# Designing a minibinder against a pyrroline-5-carboxylate reductase domain protein

The target is a bacterial protein containing a pyrroline-5-carboxylate reductase catalytic N-terminal domain. The binder is a helical minibinder of 68 residues.

Target sequence: MKIGIIGAGNMGAALGKIWAKAGHQVIFSYSRDENKLRQLTTSAGETAKAGTPKEAVIQSDVILFAVWAPSLEEVIHAAGSLDGKIVMTCVSGLKPDFTGQTIGLPTDLKISVAETIQQLAPNAKVVEAFNTTFAEIIASDSRQFGDDRPSIFYCGDDVEAKKVVADLIGECGYEAVDAGALIVARSLETLATAWVQFAVASQLFPNLGLKALQR

Starting binder: FRRVMRRMVRRTRRQLDRMDISPEDRRRFRRILRRVRRLIDRLERNPDEEDMKAFLRLATFLIYFTRI

In silico complex, binder last:
Amino acid sequence: MKIGIIGAGNMGAALGKIWAKAGHQVIFSYSRDENKLRQLTTSAGETAKAGTPKEAVIQSDVILFAVWAPSLEEVIHAAGSLDGKIVMTCVSGLKPDFTGQTIGLPTDLKISVAETIQQLAPNAKVVEAFNTTFAEIIASDSRQFGDDRPSIFYCGDDVEAKKVVADLIGECGYEAVDAGALIVARSLETLATAWVQFAVASQLFPNLGLKALQR
Amino acid sequence: FRRVMRRMVRRTRRQLDRMDISPEDRRRFRRILRRVRRLIDRLERNPDEEDMKAFLRLATFLIYFTRI
Repeated sequence: MKIGIIGAGNMGAALGKIWAKAGHQVIFSYSRDENKLRQLTTSAGETAKAGTPKEAVIQSDVILFAVWAPSLEEVIHAAGSLDGKIVMTCVSGLKPDFTGQTIGLPTDLKISVAETIQQLAPNAKVVEAFNTTFAEIIASDSRQFGDDRPSIFYCGDDVEAKKVVADLIGECGYEAVDAGALIVARSLETLATAWVQFAVASQLFPNLGLKALQR
Repeated sequence: FRRVMRRMVRRTRRQLDRMDISPEDRRRFRRILRRVRRLIDRLERNPDEEDMKAFLRLATFLIYFTRI
């Protein structure tokens, strides 16, 4: 599959490397540091390359947005048309409060980052995933929690796009759990804040995984 | 305890160094990181409920926004 990664930060680099090593054709894009993109493509292997956001979108079936939330609108504009593309997002907040008073995304449950992406790209098939994991875990050698396979909840409105994303989650070593329609992204983004707080307060960071246990 | 917290700060600093953000925003994150370090040192010397609350809030903020 052809996968465009928009954002060469911690999450985008870690996920893109896994999918490149799984045999997907991966295009890394969007970095303030051009050397970072080159180093990333070298470390990801033969199926990885670098490009602009627009090149990544044109050449790819699936697009991951893994950017700094305040850059999101700029990046979507630079990406060009996302019509008919599967758009995966792990973006976790719209705007940080550098006073340190907020503990995450300020939400009144009226909109999510994922829904904002859908508004900016009405004909994209948006799916949100990876809200309850840490880049350190994704970048680790095994991503194992003993004999347990951690769970990743994902949500979106397009059935076929969700199947594709579920497979990509599985390739990262997670159990993919369908959490429903894209409106659930409001809950997943809120849970991301709680997840970080749980990991810090319990002194388990970064080694905390979520497991869905079905009776 | 303190070994876990110092490891957390070191990991977060590495993630911060890898973030693709403006120099101004990076400086803002570094300021918060220094506040967290000072809180860990204070909590090591003297347990305090308000210092623990501030630590949890600021550490959560750093980790939440540097995981990208």

The site includes the target's helical residues N10, E136 and A192 to A201, along with loops bearing R32, W68, C90 to G104, and Q203 to P206. All structures and outcomes here are computed, and none is measured in a laboratory.

Each round makes substitutions in the reference, the best design so far, which is initially the starting binder. Substituted positions always belong to the binder.

## Round 1: R18→A and I68→Q

After R18→A and I68→Q, is the binder predicted to bind more or less avidly?

Result: Apparently neither; predicted binding looks unchanged.

Position 18, in helix 1, hydrogen-bonds to target K36 through its backbone, which alanine can also do. At the C-terminus, Q68 gives up isoleucine's contacts with target N10 and V67 but hydrogen-bonds to the backbone of target S92. The exchange may roughly balance, and the reference stays.

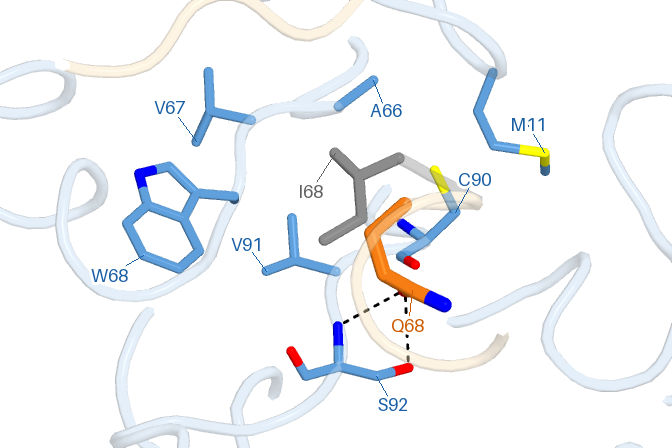
I68→Q near target V67, W68 and S92, with the old side chain gray, the new one orange and target residues blue. In every panel, a dashed line is a polar contact in that particular model; some don't hold up in repeat predictions, and the text doesn't count them.

## Round 2: M19→Y, D25→I and I63→V

Is predicted binding worse or better with M19→Y, D25→I and I63→V?

Result: Neither; it is about the same.

Loop residue 19 leaves target W68, while residue 25 in helix 2 moves from target F98 to W68. In helix 3, V63 keeps hydrophobic contact with target V196 and F205 and adds F134 and V200. The binder shifts position, with no net benefit.

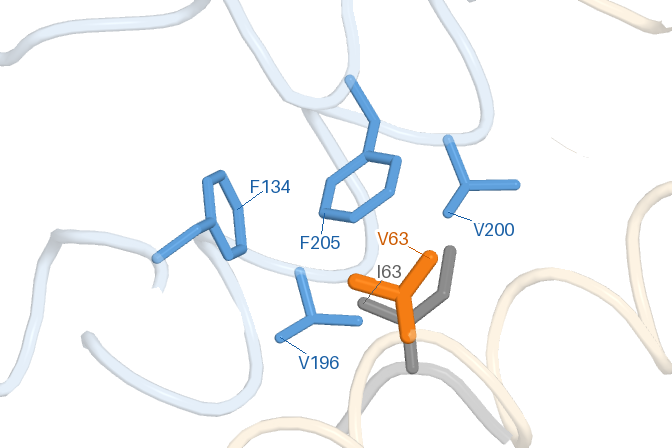
I63→V among target F134, V196, V200 and F205.

## Round 3: F61→M and I63→E

Is the variant with F61→M and I63→E expected to hold the target more tightly?

Result: Seemingly not; its predicted grip loosens.

In the reference, F61 of helix 3 rests against target P96, D97 and F98, and I63 against target V196 and F205. The variant cannot be placed reliably. Losing an aromatic ring and putting a charge beside hydrophobic residues could each be costly.

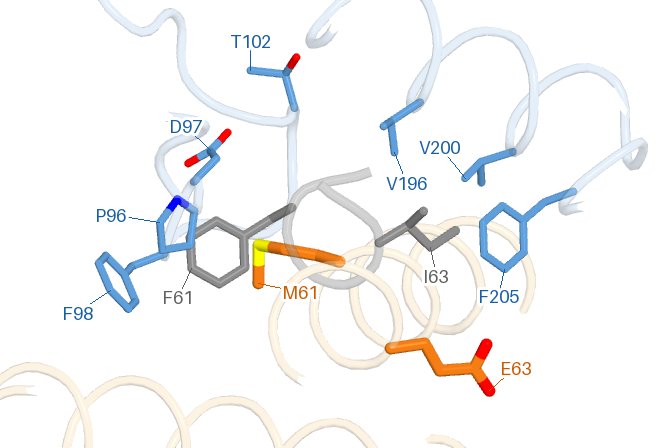
F61→M and I63→E near target P96, F98, V196 and F205.

## Round 4: R11→N, R28→Q and R57→M

With R11→N, R28→Q and R57→M, does the modelled binder become less sticky toward the target?

Result: Yes, it is predicted to be far less sticky.

Each helix loses an arginine. R11 touches target P206, R28 lies against target F98, and R57 hydrogen-bonds to the backbone of target G100, which methionine's side chain cannot do. The new binding geometry is uncertain, and no single substitution can be blamed.

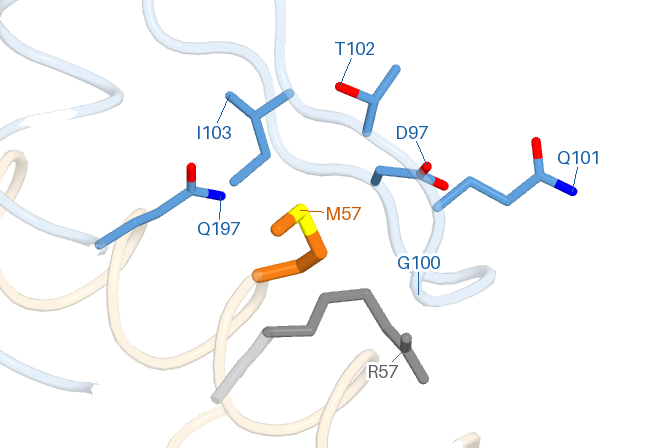
R57→M beside target G100, Q101 and I103.

## Round 5: L56→I and L58→A

Is the binder predicted to bind better with L56→I and L58→A?

Result: No, worse, according to the prediction.

These helix 3 leucines touch target A201 and G100, respectively. Isoleucine branches close to the backbone and alanine is much smaller, so packing may suffer at the interface or within the binder. No dependable model of the complex shows which.

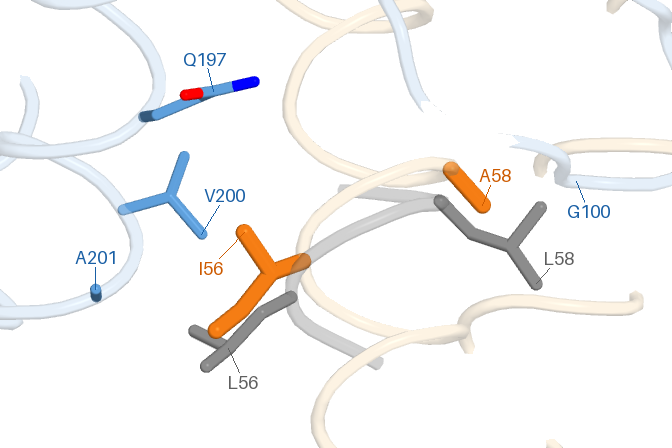
L56→I and L58→A near target G100, Q197 and A201.

## Round 6: I21→Q and A59→E

Following I21→Q and A59→E, how does predicted binding compare with the reference?

Result: The variant is expected to bind far worse.

Loop residue I21 sits against target W68, and A59 in helix 3 only grazes target V200. Both substitutions put polar groups near nonpolar surfaces, a plausible penalty, though the variant's placement is too uncertain to confirm it.

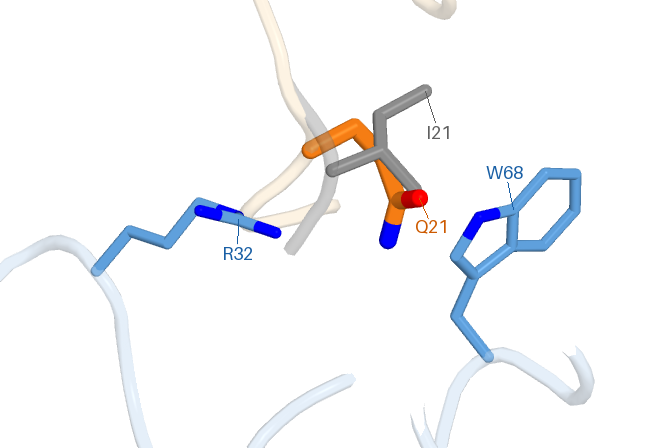
I21→Q near target R32 and W68, with the variant laid onto the earlier design's pose.

## Round 7: T60→S and F61→L

After T60→S and F61→L, is the binder expected to bind more or less avidly?

Result: Less avidly, the prediction suggests.

T60 in helix 3 fits against target I103, V196 and Q197, while F61 covers target P96 to F98. Both side chains shrink, and no reliable arrangement emerges. With leucine, as with methionine, a design lacking the ring at 61 falls behind, though neither change is made alone.

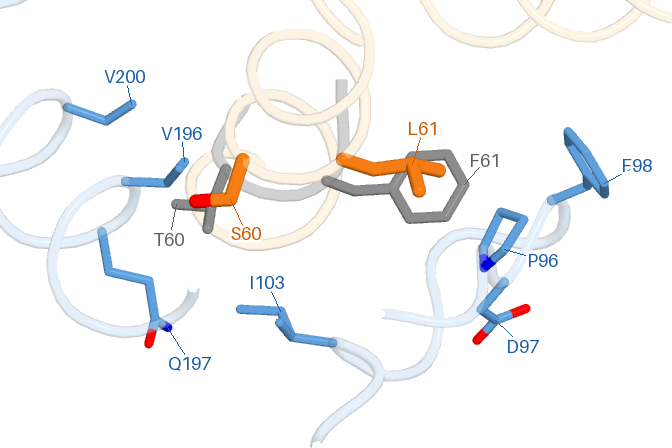
T60→S and F61→L near target P96, F98, I103 and V196.

## Round 8: R11→Q, R28→Y and Y64→F

Is predicted binding worse or better with R11→Q, R28→Y and Y64→F?

Result: Predicted binding is far worse.

The arginines facing target P206 and F98 are replaced. Y64 in helix 3, which lies against target S92, A192, T193 and V196, loses its hydroxyl. The new contacts are unresolved, but this large drop shares changes at 11 and 28 with round 4.

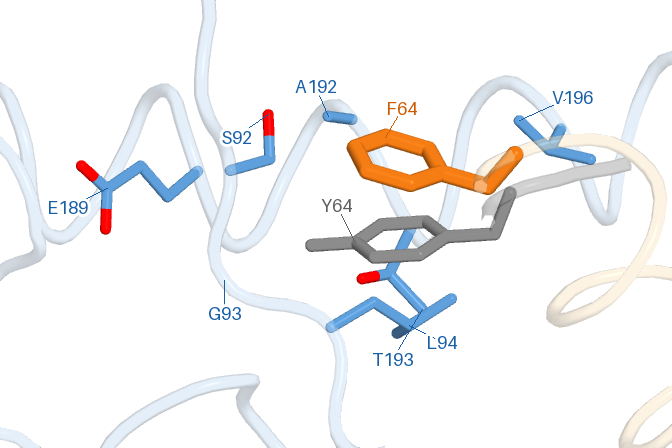
Y64→F among target S92, A192, T193 and V196.

## Round 9: R11→A, Y64→F and I68→Q

Is the variant with R11→A, Y64→F and I68→Q expected to hold on more tightly?

Result: Seemingly not; its predicted grip stays similar.

A11 loses target P206, F64 keeps tyrosine's neighbors and adds target L94, and Q68 moves from target N10 and V67 to W68. Since R11 and the Y64 hydroxyl are dispensable here, losing R28 becomes a likelier cause of the drops in rounds 4 and 8. Its long, charged side chain may suit the ring of target F98.

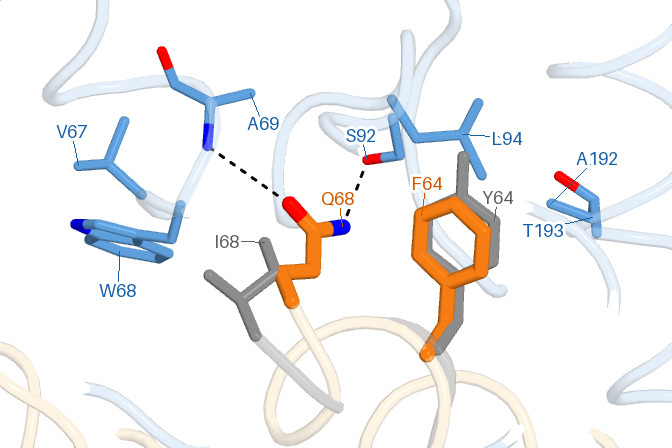
Y64→F and I68→Q near target W68, S92, L94 and T193.

## Round 10: V4→Y and F29→Y

With V4→Y and F29→Y, does the modelled binder become less sticky?

Result: Yes, much less sticky in the prediction.

V4 in helix 1 touches target Q203, and F29 in helix 2 contacts both W68 and F98 of the target. Added bulk at 4 or a hydroxyl at 29 might disturb the fit, but the variant has no trustworthy placement.

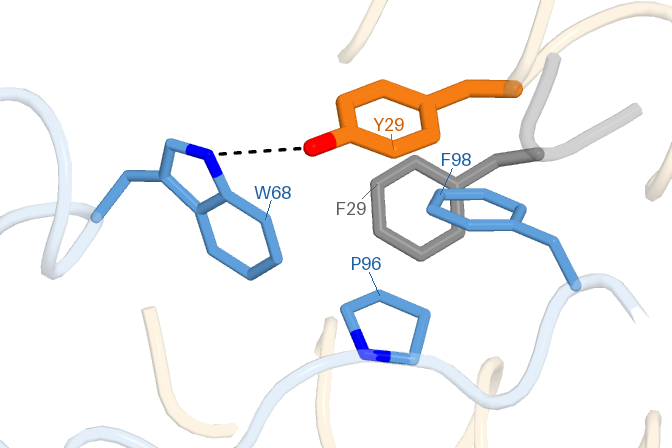
F29→Y beside target W68, P96 and F98.

## Round 11: F29→M and I68→Q

Is the binder predicted to bind better with F29→M and I68→Q?

Result: No, it is predicted to be far worse.

How this variant sits is unclear. Because I68→Q is tolerated in rounds 1 and 9, suspicion falls on F29→M. A flexible methionine may be a poor replacement for a flat ring against target W68 and F98.

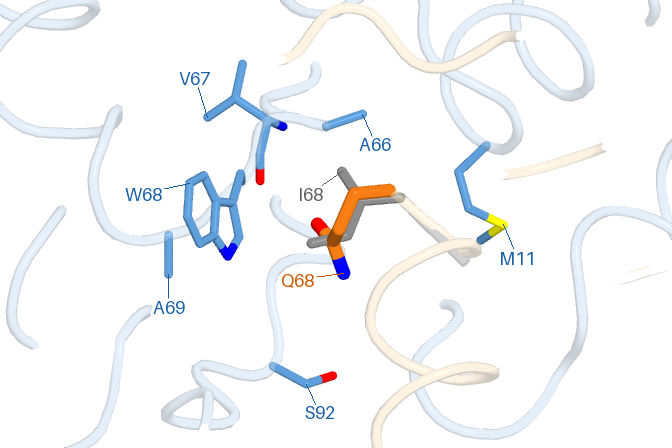
I68→Q near target A66, V67, W68 and S92.

## Round 12: R11→E, R57→A and I63→V

Following R11→E, R57→A and I63→V, how does predicted binding compare with the reference?

Result: The variant is expected to bind worse.

No firm geometry is obtained. V63, facing target V196 and F205, is tolerated in round 2. The likelier causes are therefore the charge reversal near target P206 and the loss of R57's hydrogen bond to target G100.

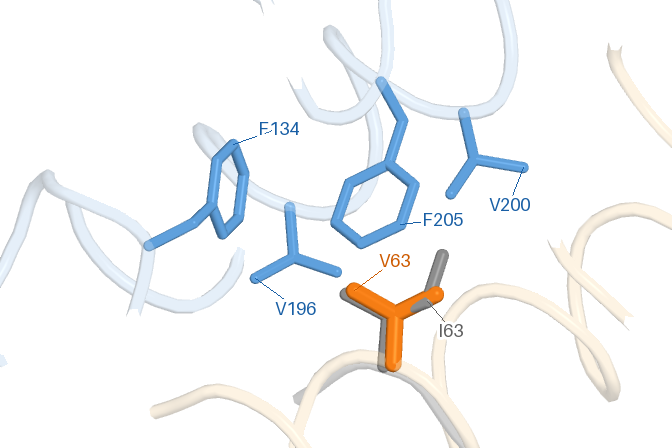
I63→V near target F134, V196, V200 and F205.

## Round 13: Q15→R and S22→P

After Q15→R and S22→P, is the binder predicted to bind more or less avidly?

Result: Far more avidly, the prediction indicates.

In helix 1, Q15 hydrogen-bonds to target N10 and E136. R15 keeps the backbone bond to N10, forms a salt bridge with E136 and reaches target F205. P22 settles against target R32, which serine only brushes, and may stiffen the binder's loop. Either could contribute, and both carry forward into the new reference.

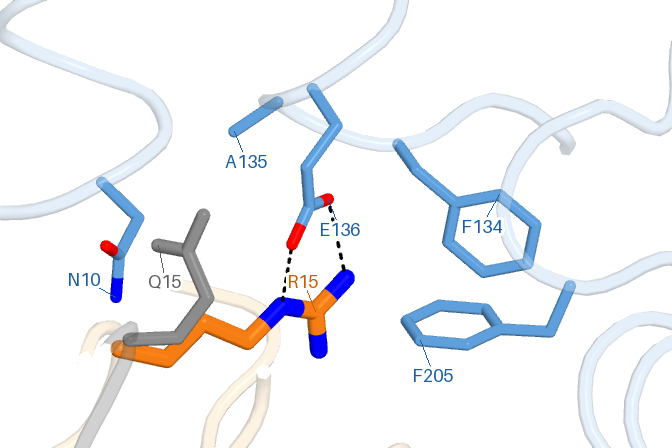
Q15→R among target N10, E136 and F205.

## Round 14: F1→M, F65→N and I68→S

Is predicted binding worse or better with F1→M, F65→N and I68→S?

Result: Neither; the prediction is essentially unchanged.

The N-terminal residue nearly lets go of target Q203. In helix 3, N65 keeps only target P96 from phenylalanine's broad hydrophobic footprint. S68 loses some packing but retains the backbone bond to target N10 and adds a hydrogen bond to the backbone of target V67. The contacts do not readily explain why these losses cost so little.

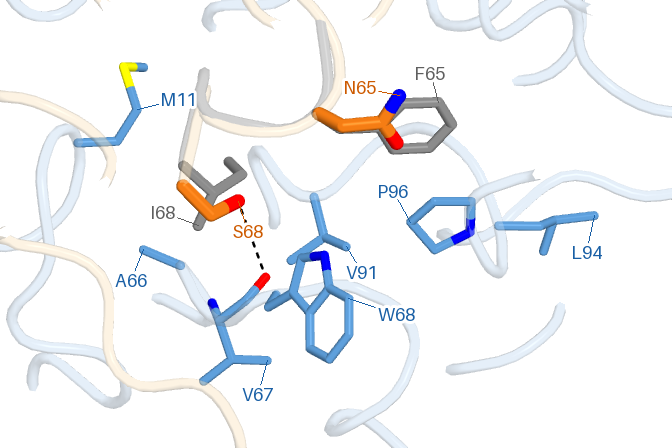
I68→S and F65→N near target V67, W68 and P96.

## Round 15: R15→K, F29→Y and F61→E

Is the variant with R15→K, F29→Y and F61→E expected to hold on more tightly?

Result: Seemingly not; its predicted grip weakens.

K15 preserves the salt bridge to target E136 but misses target F205. Y29 keeps target F98 and trades W68 for P96. E61 hydrogen-bonds to the backbone of target F98, but gives up aromatic packing and brings a negative charge close to target D97. Any of these could contribute.

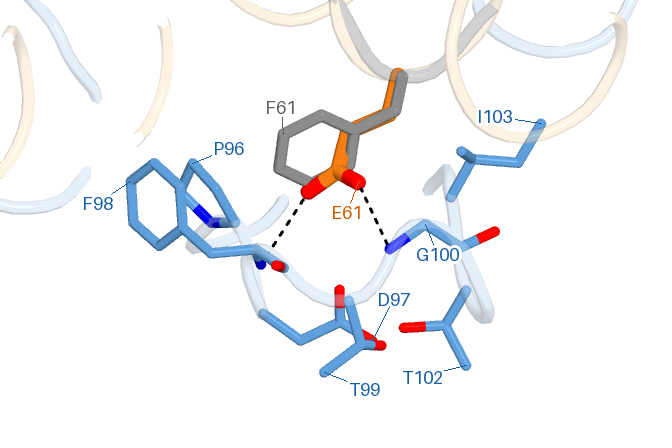
F61→E beside target P96, D97 and F98.

## Round 16: R15→E and D20→E

With R15→E and D20→E, does the modelled binder become less sticky?

Result: Yes, predicted stickiness falls sharply.

E15 loses the salt bridge to target E136 and hardly reaches target N10, and the binder shifts. In the loop, E20 still hydrogen-bonds to the backbone of target R32 and gains a salt bridge with it. The charge reversal at 15 is thus the likelier cause, since glutamate would repel target E136.

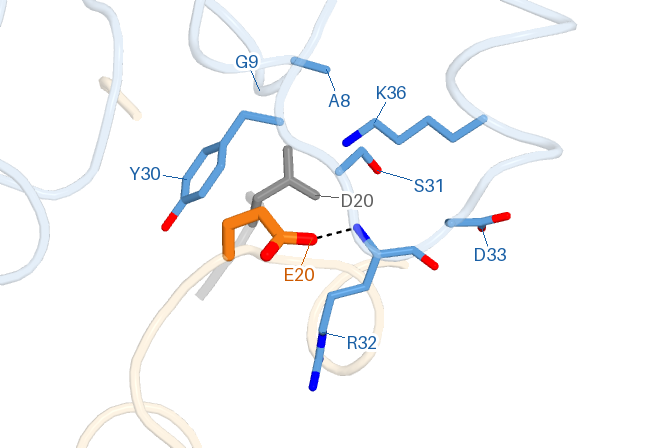
D20→E near target Y30, S31 and R32.

## Round 17: F1→S, R67→Q and I68→Q

Is the binder predicted to bind better with F1→S, R67→Q and I68→Q?

Result: Yes, predicted binding is better.

S1 replaces packing against target Q203 with a backbone hydrogen bond. In the tail, Q67 touches target M11 and bonds to the backbones of target T133 and A135, whereas arginine bonds to target C90, S92 and F130. Q68 keeps the backbone bond to target N10 and adds a bond to the backbone of target C90.

Glutamine's neutral amide may suit these exposed backbone groups, although I68→Q brings no gain in earlier combinations. All three substitutions join the reference.

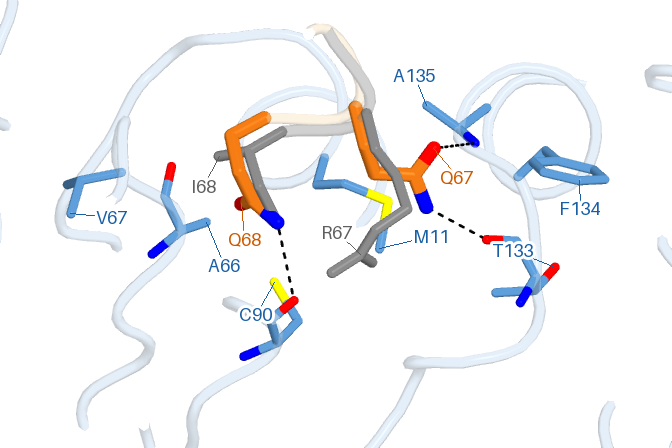
I68→Q and R67→Q near target M11, C90, T133 and A135.

## Round 18: T60→S and Y64→F

Following T60→S and Y64→F, how does predicted binding compare with the reference?

Result: The two are expected to bind comparably.

S60 only skims target I103, V196 and Q197. F64 loses a hydrogen bond to the backbone of target G93 but stays against target S92, A192, T193 and V196. The reference stands. Tolerance of S60 suggests that F61→L is the costlier change in round 7.

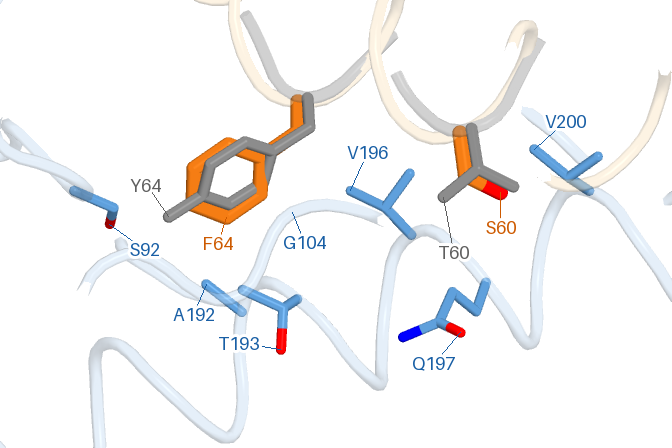
Y64→F and T60→S near target S92, T193, V196 and Q197.

## The best design

The best design comes from round 17 and carries F1→S, Q15→R, S22→P, R67→Q and I68→Q. It is predicted to bind far better than the starting binder, with a confidently modelled interface.

Final binder: SRRVMRRMVRRTRRRLDRMDIPPEDRRRFRRILRRVRRLIDRLERNPDEEDMKAFLRLATFLIYFTQQ

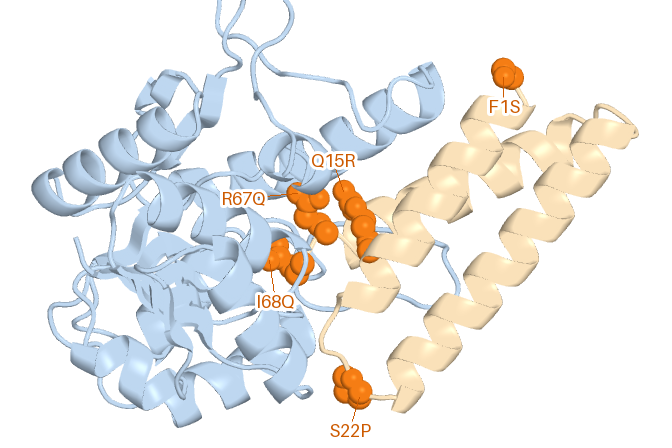
The whole final complex, with the target pale blue, the binder pale orange and side chains that differ from the start as orange spheres.

## What this target wants from a binder

The predictions favor phenylalanine at binder positions 29 and 61, against target W68 and P96 to F98, and arginine at 15, paired with target E136. They also favor keeping I21 against target W68, R28 against target F98 and R57 near target G100. Facing the target helix around V196, isoleucine or valine serves at 63, and tyrosine or phenylalanine at 64.

Proline at 22 accompanies the largest predicted gain, and serine at 1 with glutamines at 67 and 68 adds more. No substitution is tested alone, so these preferences remain inferences.

The predictions disfavor replacing the rings at 29 and 61 or altering the leucine pair at 56 and 58. They also argue against glutamate at 15 or 61, near the target's acidic residues, and at 59 or 63, beside its hydrophobic surface.